The target is RlpA, an endolytic peptidoglycan transglycosylase from Gammaproteobacteria that cuts glycan strands of the cell wall. The site in question is made of loops, strand segments and a short stretch of helix, and the binder is a nanobody of 121 residues.

Target sequence: MLKISLRGLLFSIFCASSSFVYAAEEGIASYYSDVFQGKKTASGSVYDRNKLTGAHKKIPFGTKVKITDLKNNKSVIVTITDRGPYSKKRIVDLSYAAAKEIDLIKAGISKVKLEIIE

Starting nanobody: EVQLVESGGGLVQPGGSLRLSCAASGSIADDYLMAWYRQAPGKGRELVAGITYGGRIIYADSVKGRFTISRDNAKNTLYLQMNSLRPEDTAVYYCAFLDLGYGGDLRKTYWGQGTLVTVSS

Residues are numbered sequentially along each chain, not by an antibody scheme. All structures and binding effects here are computed rather than measured, and may be mistaken.

At the start, the binder's L33 rests on target V35, and its T52, R56 and I58 gather around target F36. Binder D31 and R56 form salt bridges with target R90 and D82, respectively, while binder G103 hydrogen-bonds to target S30 and G108. Each round changes the parent, meaning the best binder so far.

Round 1. Should I prioritize I58Y/G103Q/G104I when choosing which binders to make?

Result: No, predicted binding falls sharply. In the parent, I58 of CDR2 lies against target F36 and K39, and the two CDR3 glycines sit by target S30, Y31 and G108. The variant has no reliable pose. All three changes add bulk, so crowding is plausible, but none can be singled out.

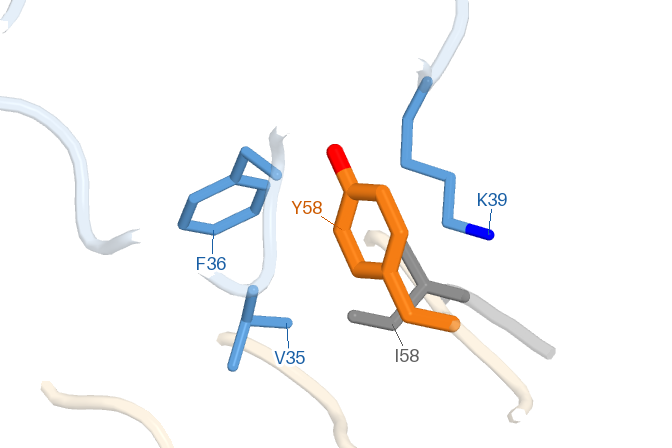
I58Y near target V35, F36 and K39, with the old side chain gray, the new one orange and target residues blue. Here and below, any dashes link polar atoms that lie close in one sampled model; some don't hold up in repeat predictions, and the text doesn't count them.

Round 2. What does G103W/G104V/R107D do to the strength of the complex?

Result: It is predicted to weaken it greatly. Binder R107 has no lasting contact in this parent, whereas G103 holds two backbone hydrogen bonds. Replacing both glycines may distort CDR3, though the charge reversal could also matter, and the new placement is uncertain.

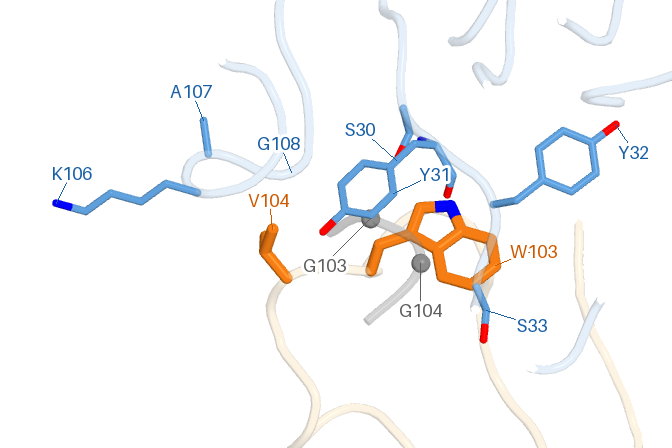
G103W/G104V near target S30, Y31 and G108.

Round 3. What does A29P/G101S/D105P do to the binder's affinity for the target?

Result: It raises predicted affinity, and this becomes the parent. In CDR3, D105 only grazed target Y31, while P105 packs against target K106 and may stiffen the loop. Binder S101 keeps a faint contact with target I109 and adds one with R90; position 29 in CDR1 stays out of contact. The proline packing is a likely contributor, but is not tested alone.

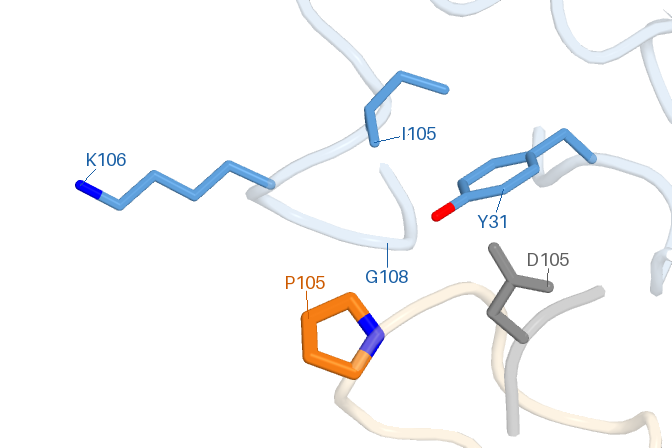
D105P near target Y31 and K106, with the old binder laid onto the new pose.

Round 4. Is I57K worth prioritizing?

Result: Not particularly; predicted binding is about the same, and the parent stays. Neither side chain at this CDR2 position engages the target. A backbone hydrogen bond from binder Y59 to target K39 disappears at no evident cost.

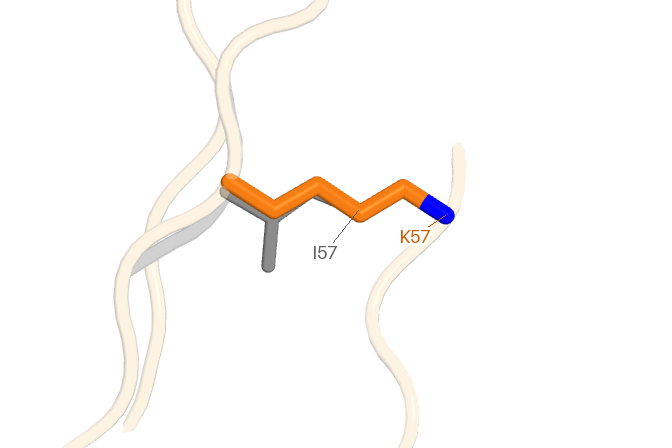
I57K, with no target residue close enough to be drawn.

Round 5. How does R56E/P105G affect the strength of the complex?

Result: The modelled complex is much weaker. The changes remove binder R56's salt bridge to target D82 and the proline that meets target K106. Glutamate would be expected to repel D82, and glycine to loosen CDR3, but no dependable pose emerges to show either.

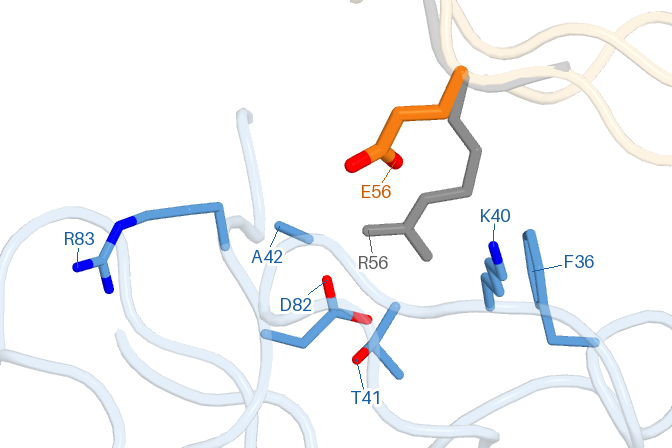
R56E near target F36 and D82, with the variant laid onto the parent's pose.

Round 6. What does Y53R/L100I/G104P do to affinity?

Result: It lowers predicted affinity steeply. In the parent, Y53 leans on target Y86, the L100 backbone bonds to target R90, and G104 skims target Y31. The variant cannot be placed with confidence. Proline restricts the backbone and lacks an amide hydrogen, so it may suit position 104 poorly, though the other changes remain suspects.

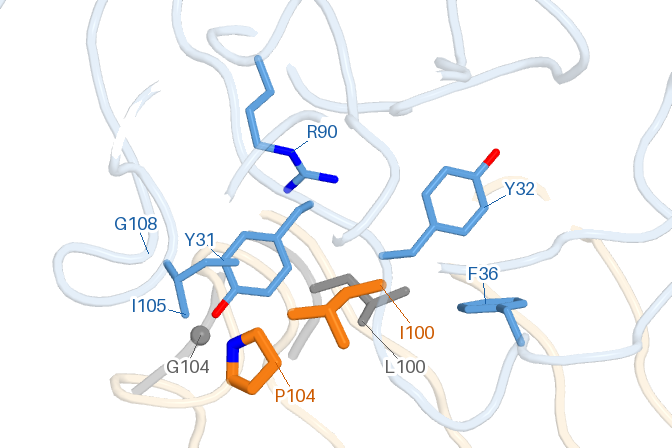
G104P/L100I near target Y31, F36 and R90.

Round 7. Should I put G104V/P105G/L106F high on the list to make?

Result: No, expected binding drops heavily. This rewrites a CDR3 stretch that runs past target Y31, K106 and A107, and leaves the binding mode unresolved. Shifting the glycine along by one residue evidently does not rescue this combination.

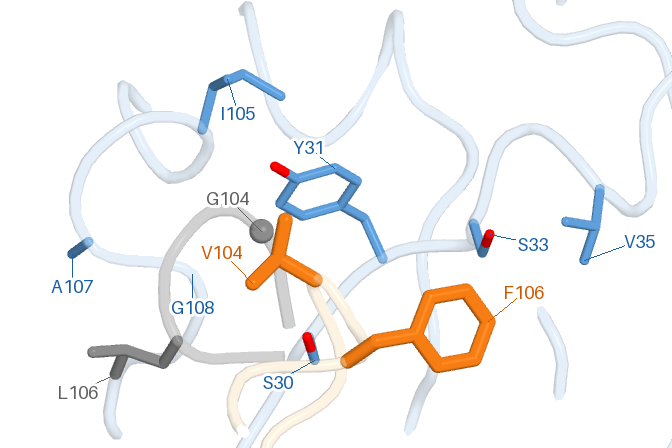
G104V/L106F near target Y31, A107 and G108.

Round 8. What does D30W/R56S do to the strength of the complex?

Result: It weakens the computed complex severely. Binder D30 in CDR1 only brushes target Y86, S87 and K88, while R56 pairs with target D82. No convincing pose remains. Serine cannot keep the salt bridge, which may explain the loss, but the bulky tryptophan could also interfere.

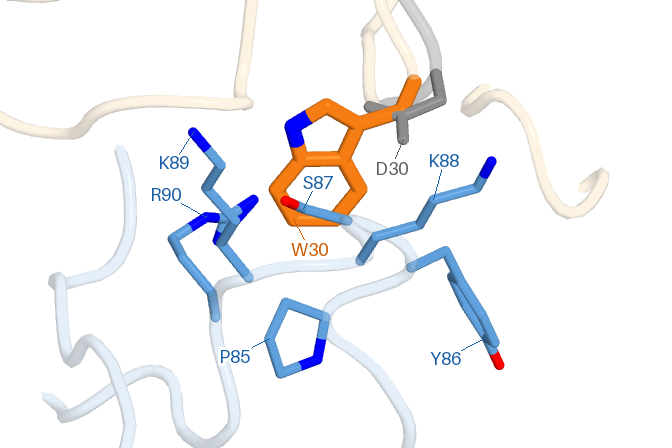
D30W near target Y86, S87 and K88, with the variant laid onto the parent's pose.

Round 9. How does D31S/G104A affect affinity?

Result: Predicted affinity is far lower. Binder D31 lay against target S87 and paired with target R90, and serine gives up that charge. Alanine adds only a methyl group, but even that limits the backbone angles open to glycine. With no trustworthy pose, either could be responsible.

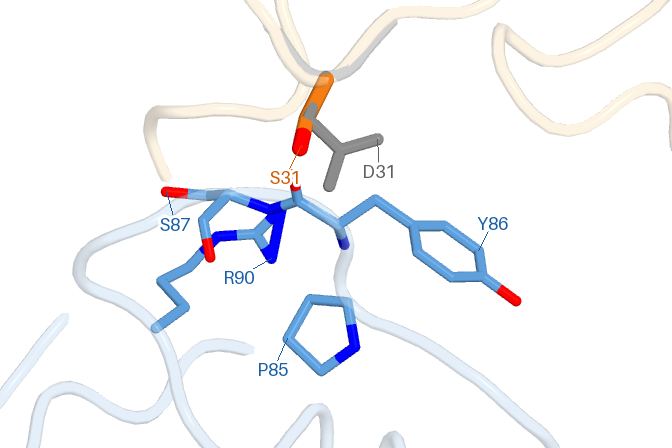
D31S near target S87 and R90, with the variant laid onto the parent's pose.

Round 10. Should I prioritize G54I/I58A/L98Q?

Result: No, modelled binding falls a long way, and the pose becomes uncertain. Binder G54 and L98 had only glancing contacts, with target Y86 and S33. I58 was packed against target F36 and K39, so shortening it to alanine may leave a gap, although that change is not isolated.

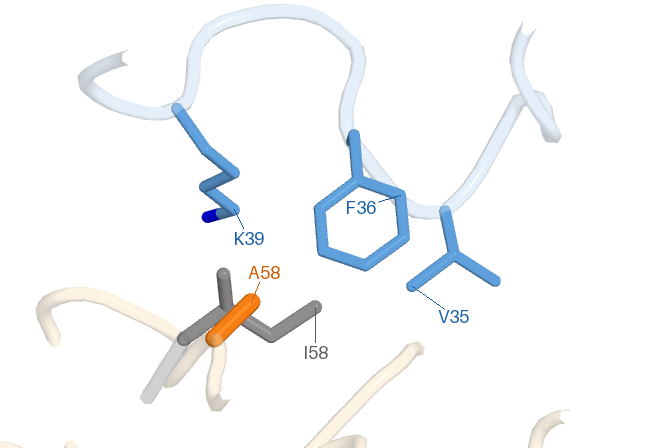
I58A near target V35, F36 and K39.

Round 11. What does L33V/Y53I/L106K do to the strength of the complex?

Result: Nothing notable is predicted, so the parent is kept. Binder position 33 trades target V35 for F36, I53 meets target Y86 as tyrosine did, and K106 in the binder gives up leucine's faint contacts. The bond from binder Y59 to target K39 also lapses. Swapping one hydrophobic contact for another seems tolerable here.

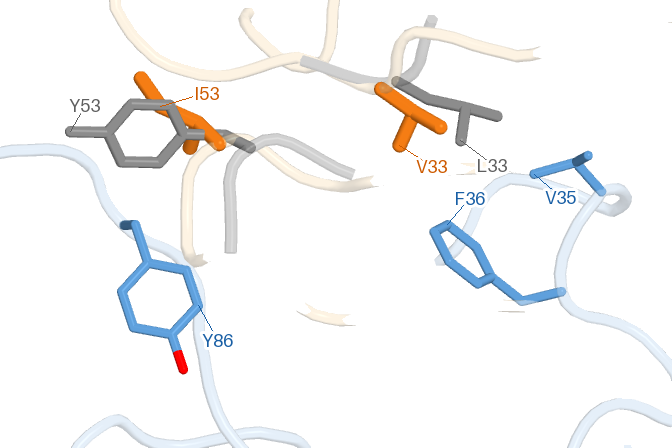
L33V/Y53I near target V35, F36 and Y86.

Round 12. What does G103L do to affinity?

Result: It lowers predicted affinity drastically. Glycine's backbone bonds to target S30, and with leucine no credible pose is found. This single change suggests that the position needs glycine's small size or flexibility, which also fits the losses in variants carrying glutamine or tryptophan there.

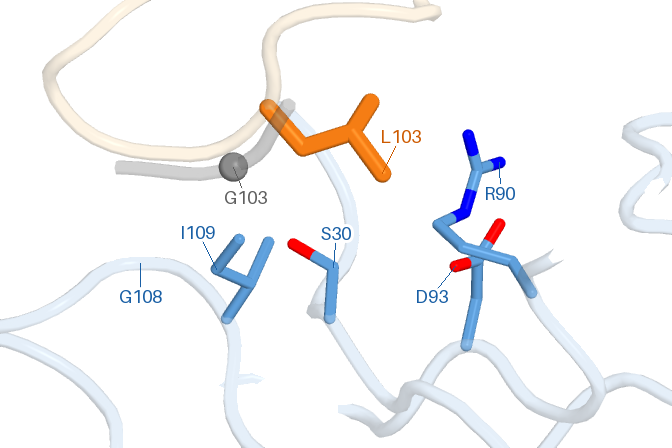
G103L near target S30, D93 and G108.

Round 13. Does G104I/R107Q deserve priority?

Result: No, predicted binding is much poorer, with no settled pose. In this parent, R107 bonds to the backbone of target Y31 and lies against target S33, contacts that the shorter, neutral glutamine may not keep. Every variant replacing G104 has fared badly, though always alongside other changes.

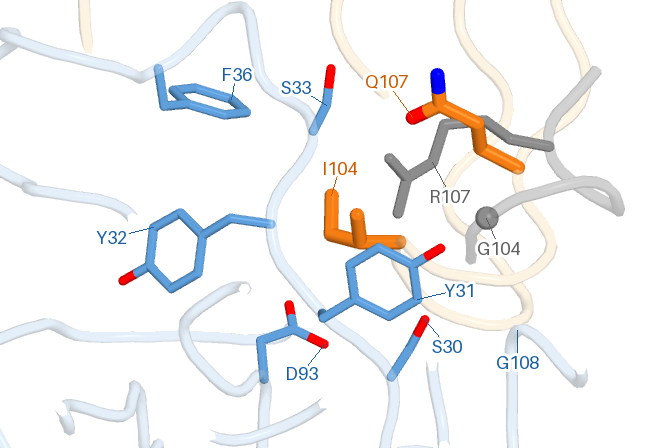
G104I/R107Q near target Y31 and S33, with the variant laid onto the parent's pose.

Round 14. How does I58F/L100H affect the strength of the complex?

Result: It weakens it in the prediction. Binder F58 still meets target F36 and K39, and H100 keeps the backbone bond to target R90 while adding contact with F36. Binder Y59 loses its bond to target K39, but that was harmless before, so the contacts do not explain the decline.

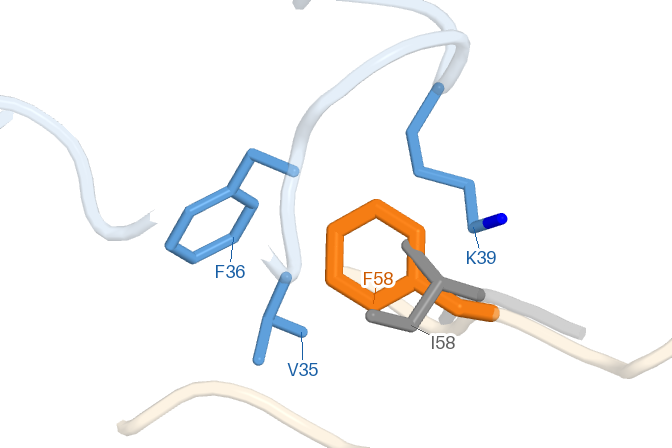
I58F near target V35, F36 and K39.

Round 15. What does Y102R do to affinity?

Result: It raises predicted affinity and gives a new parent. Tyrosine at this CDR3 position packed on target I109; arginine instead hydrogen-bonds to the backbone of target A107. A long, flexible donor is well suited to reaching a backbone carbonyl, which probably accounts for the gain. It comes despite losing the bond from binder Y59 to target K39.

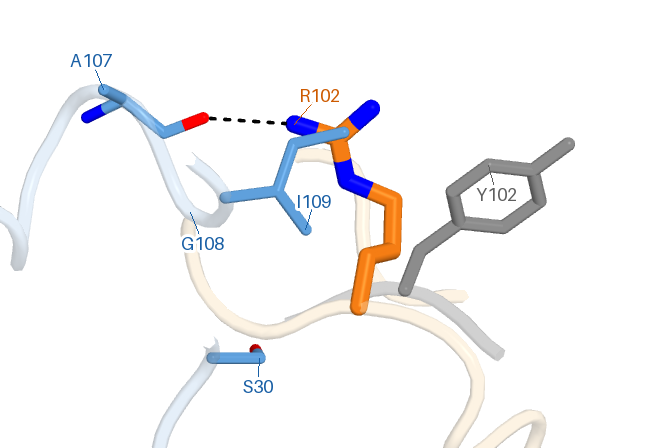
Y102R near target A107, G108 and I109.

Round 16. Should I prioritize I28F/Y53I?

Result: Yes, predicted binding rises, and both changes carry forward. Binder position 28 is out of contact before and after, and position 53 loses a faint touch on target Y86. Binder D30 gains a hydrogen bond to target S87, hinting that CDR1 settles differently, but neither change has a direct contact to explain the benefit.

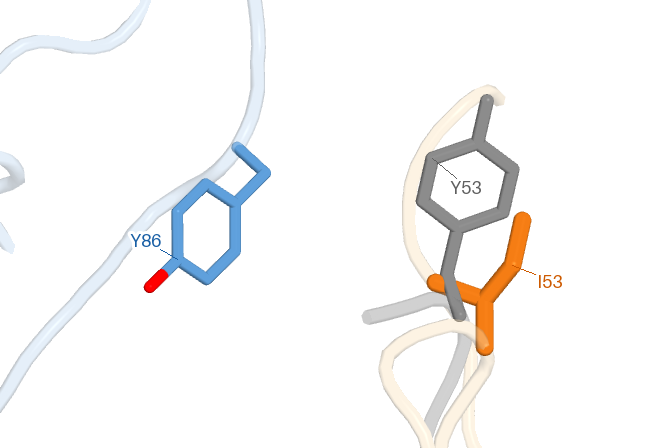
Y53I near target Y86.

Round 17. What does G54I/Y59S/L98H do to the strength of the complex?

Result: It strengthens the modelled complex, which becomes the parent. Binder I54 reaches target Y86 where glycine made no contact, and H98 packs on target V35 where leucine only grazed S33. Binder R107 gains a bond to the target Y32 backbone. Y59's bond to target K39, present again in the parent, fades to a light touch with serine. Added packing may drive the gain, though G54I also appeared in round 10's much weaker variant, so context matters.

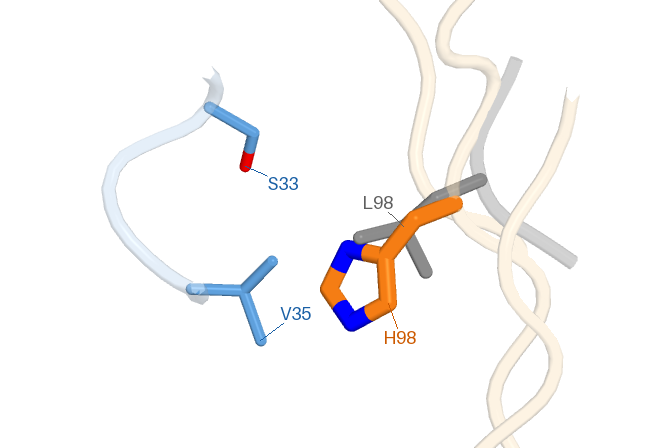
L98H near target S33 and V35.

Round 18. What does I58Y do to affinity?

Result: It lowers predicted affinity greatly, and the parent stays. Tyrosine still meets target F36 and K39, and binder D30 and D31 gain contacts along target Y86 to K88. However, binder L47 and H98 lose target V35, and R102 loses its bond to target A107. The larger ring seems to shift the whole nanobody, consistent with the other losses involving aromatics at 58.

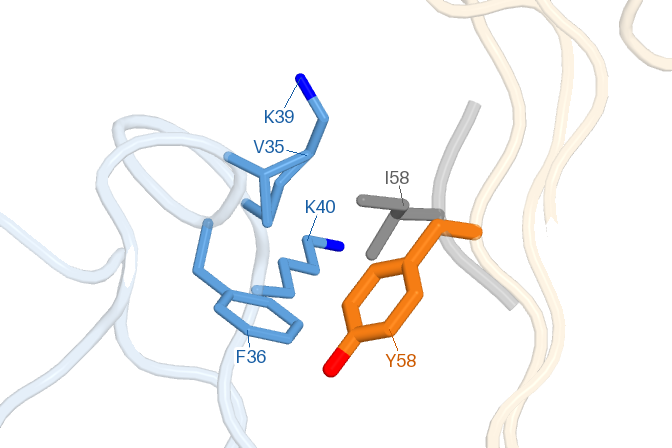
I58Y near target V35, F36 and K39.

The best design is that of round 17, predicted to bind far better than the start, with a confidently modelled interface. It carries I28F/A29P/Y53I/G54I/Y59S/L98H/G101S/Y102R/D105P.

Final sequence: EVQLVESGGGLVQPGGSLRLSCAASGSFPDDYLMAWYRQAPGKGRELVAGITIIGRIISADSVKGRFTISRDNAKNTLYLQMNSLRPEDTAVYYCAFHDLSRGGPLRKTYWGQGTLVTVSS

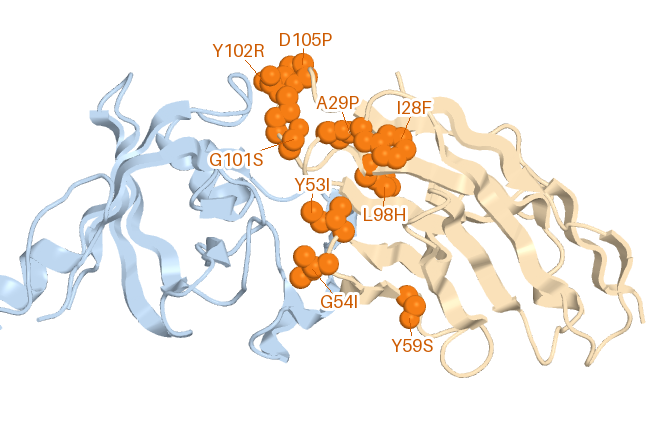
The final complex, with the target pale blue, the binder pale orange and side chains that differ from the start as orange spheres.

The predictions favor a binder that covers target V35 and F36 with close-fitting side chains, here L33, framework L47, T52, I58, H98 and L100, and meets target Y86 with I54. Isoleucine looks best at 58; tyrosine is costly alone, and phenylalanine and alanine appear only in poorer variants.

In CDR3, they favor glycine at 103 and, less certainly, 104, whose backbones bond to target S30, G108 and Y31. Proline at 105 fits against target K106. Arginines at 102 and 107 supply hydrogen bonds to the backbone of target A107, Y31 and Y32.

They also favor keeping acidic D31 opposite target R90, despite the like charge of nearby target D93, and basic R56 opposite target D82, although neither was changed alone. The main things to avoid are side chains at the two CDR3 glycines, an aromatic ring at 58, and the loss of either salt bridge.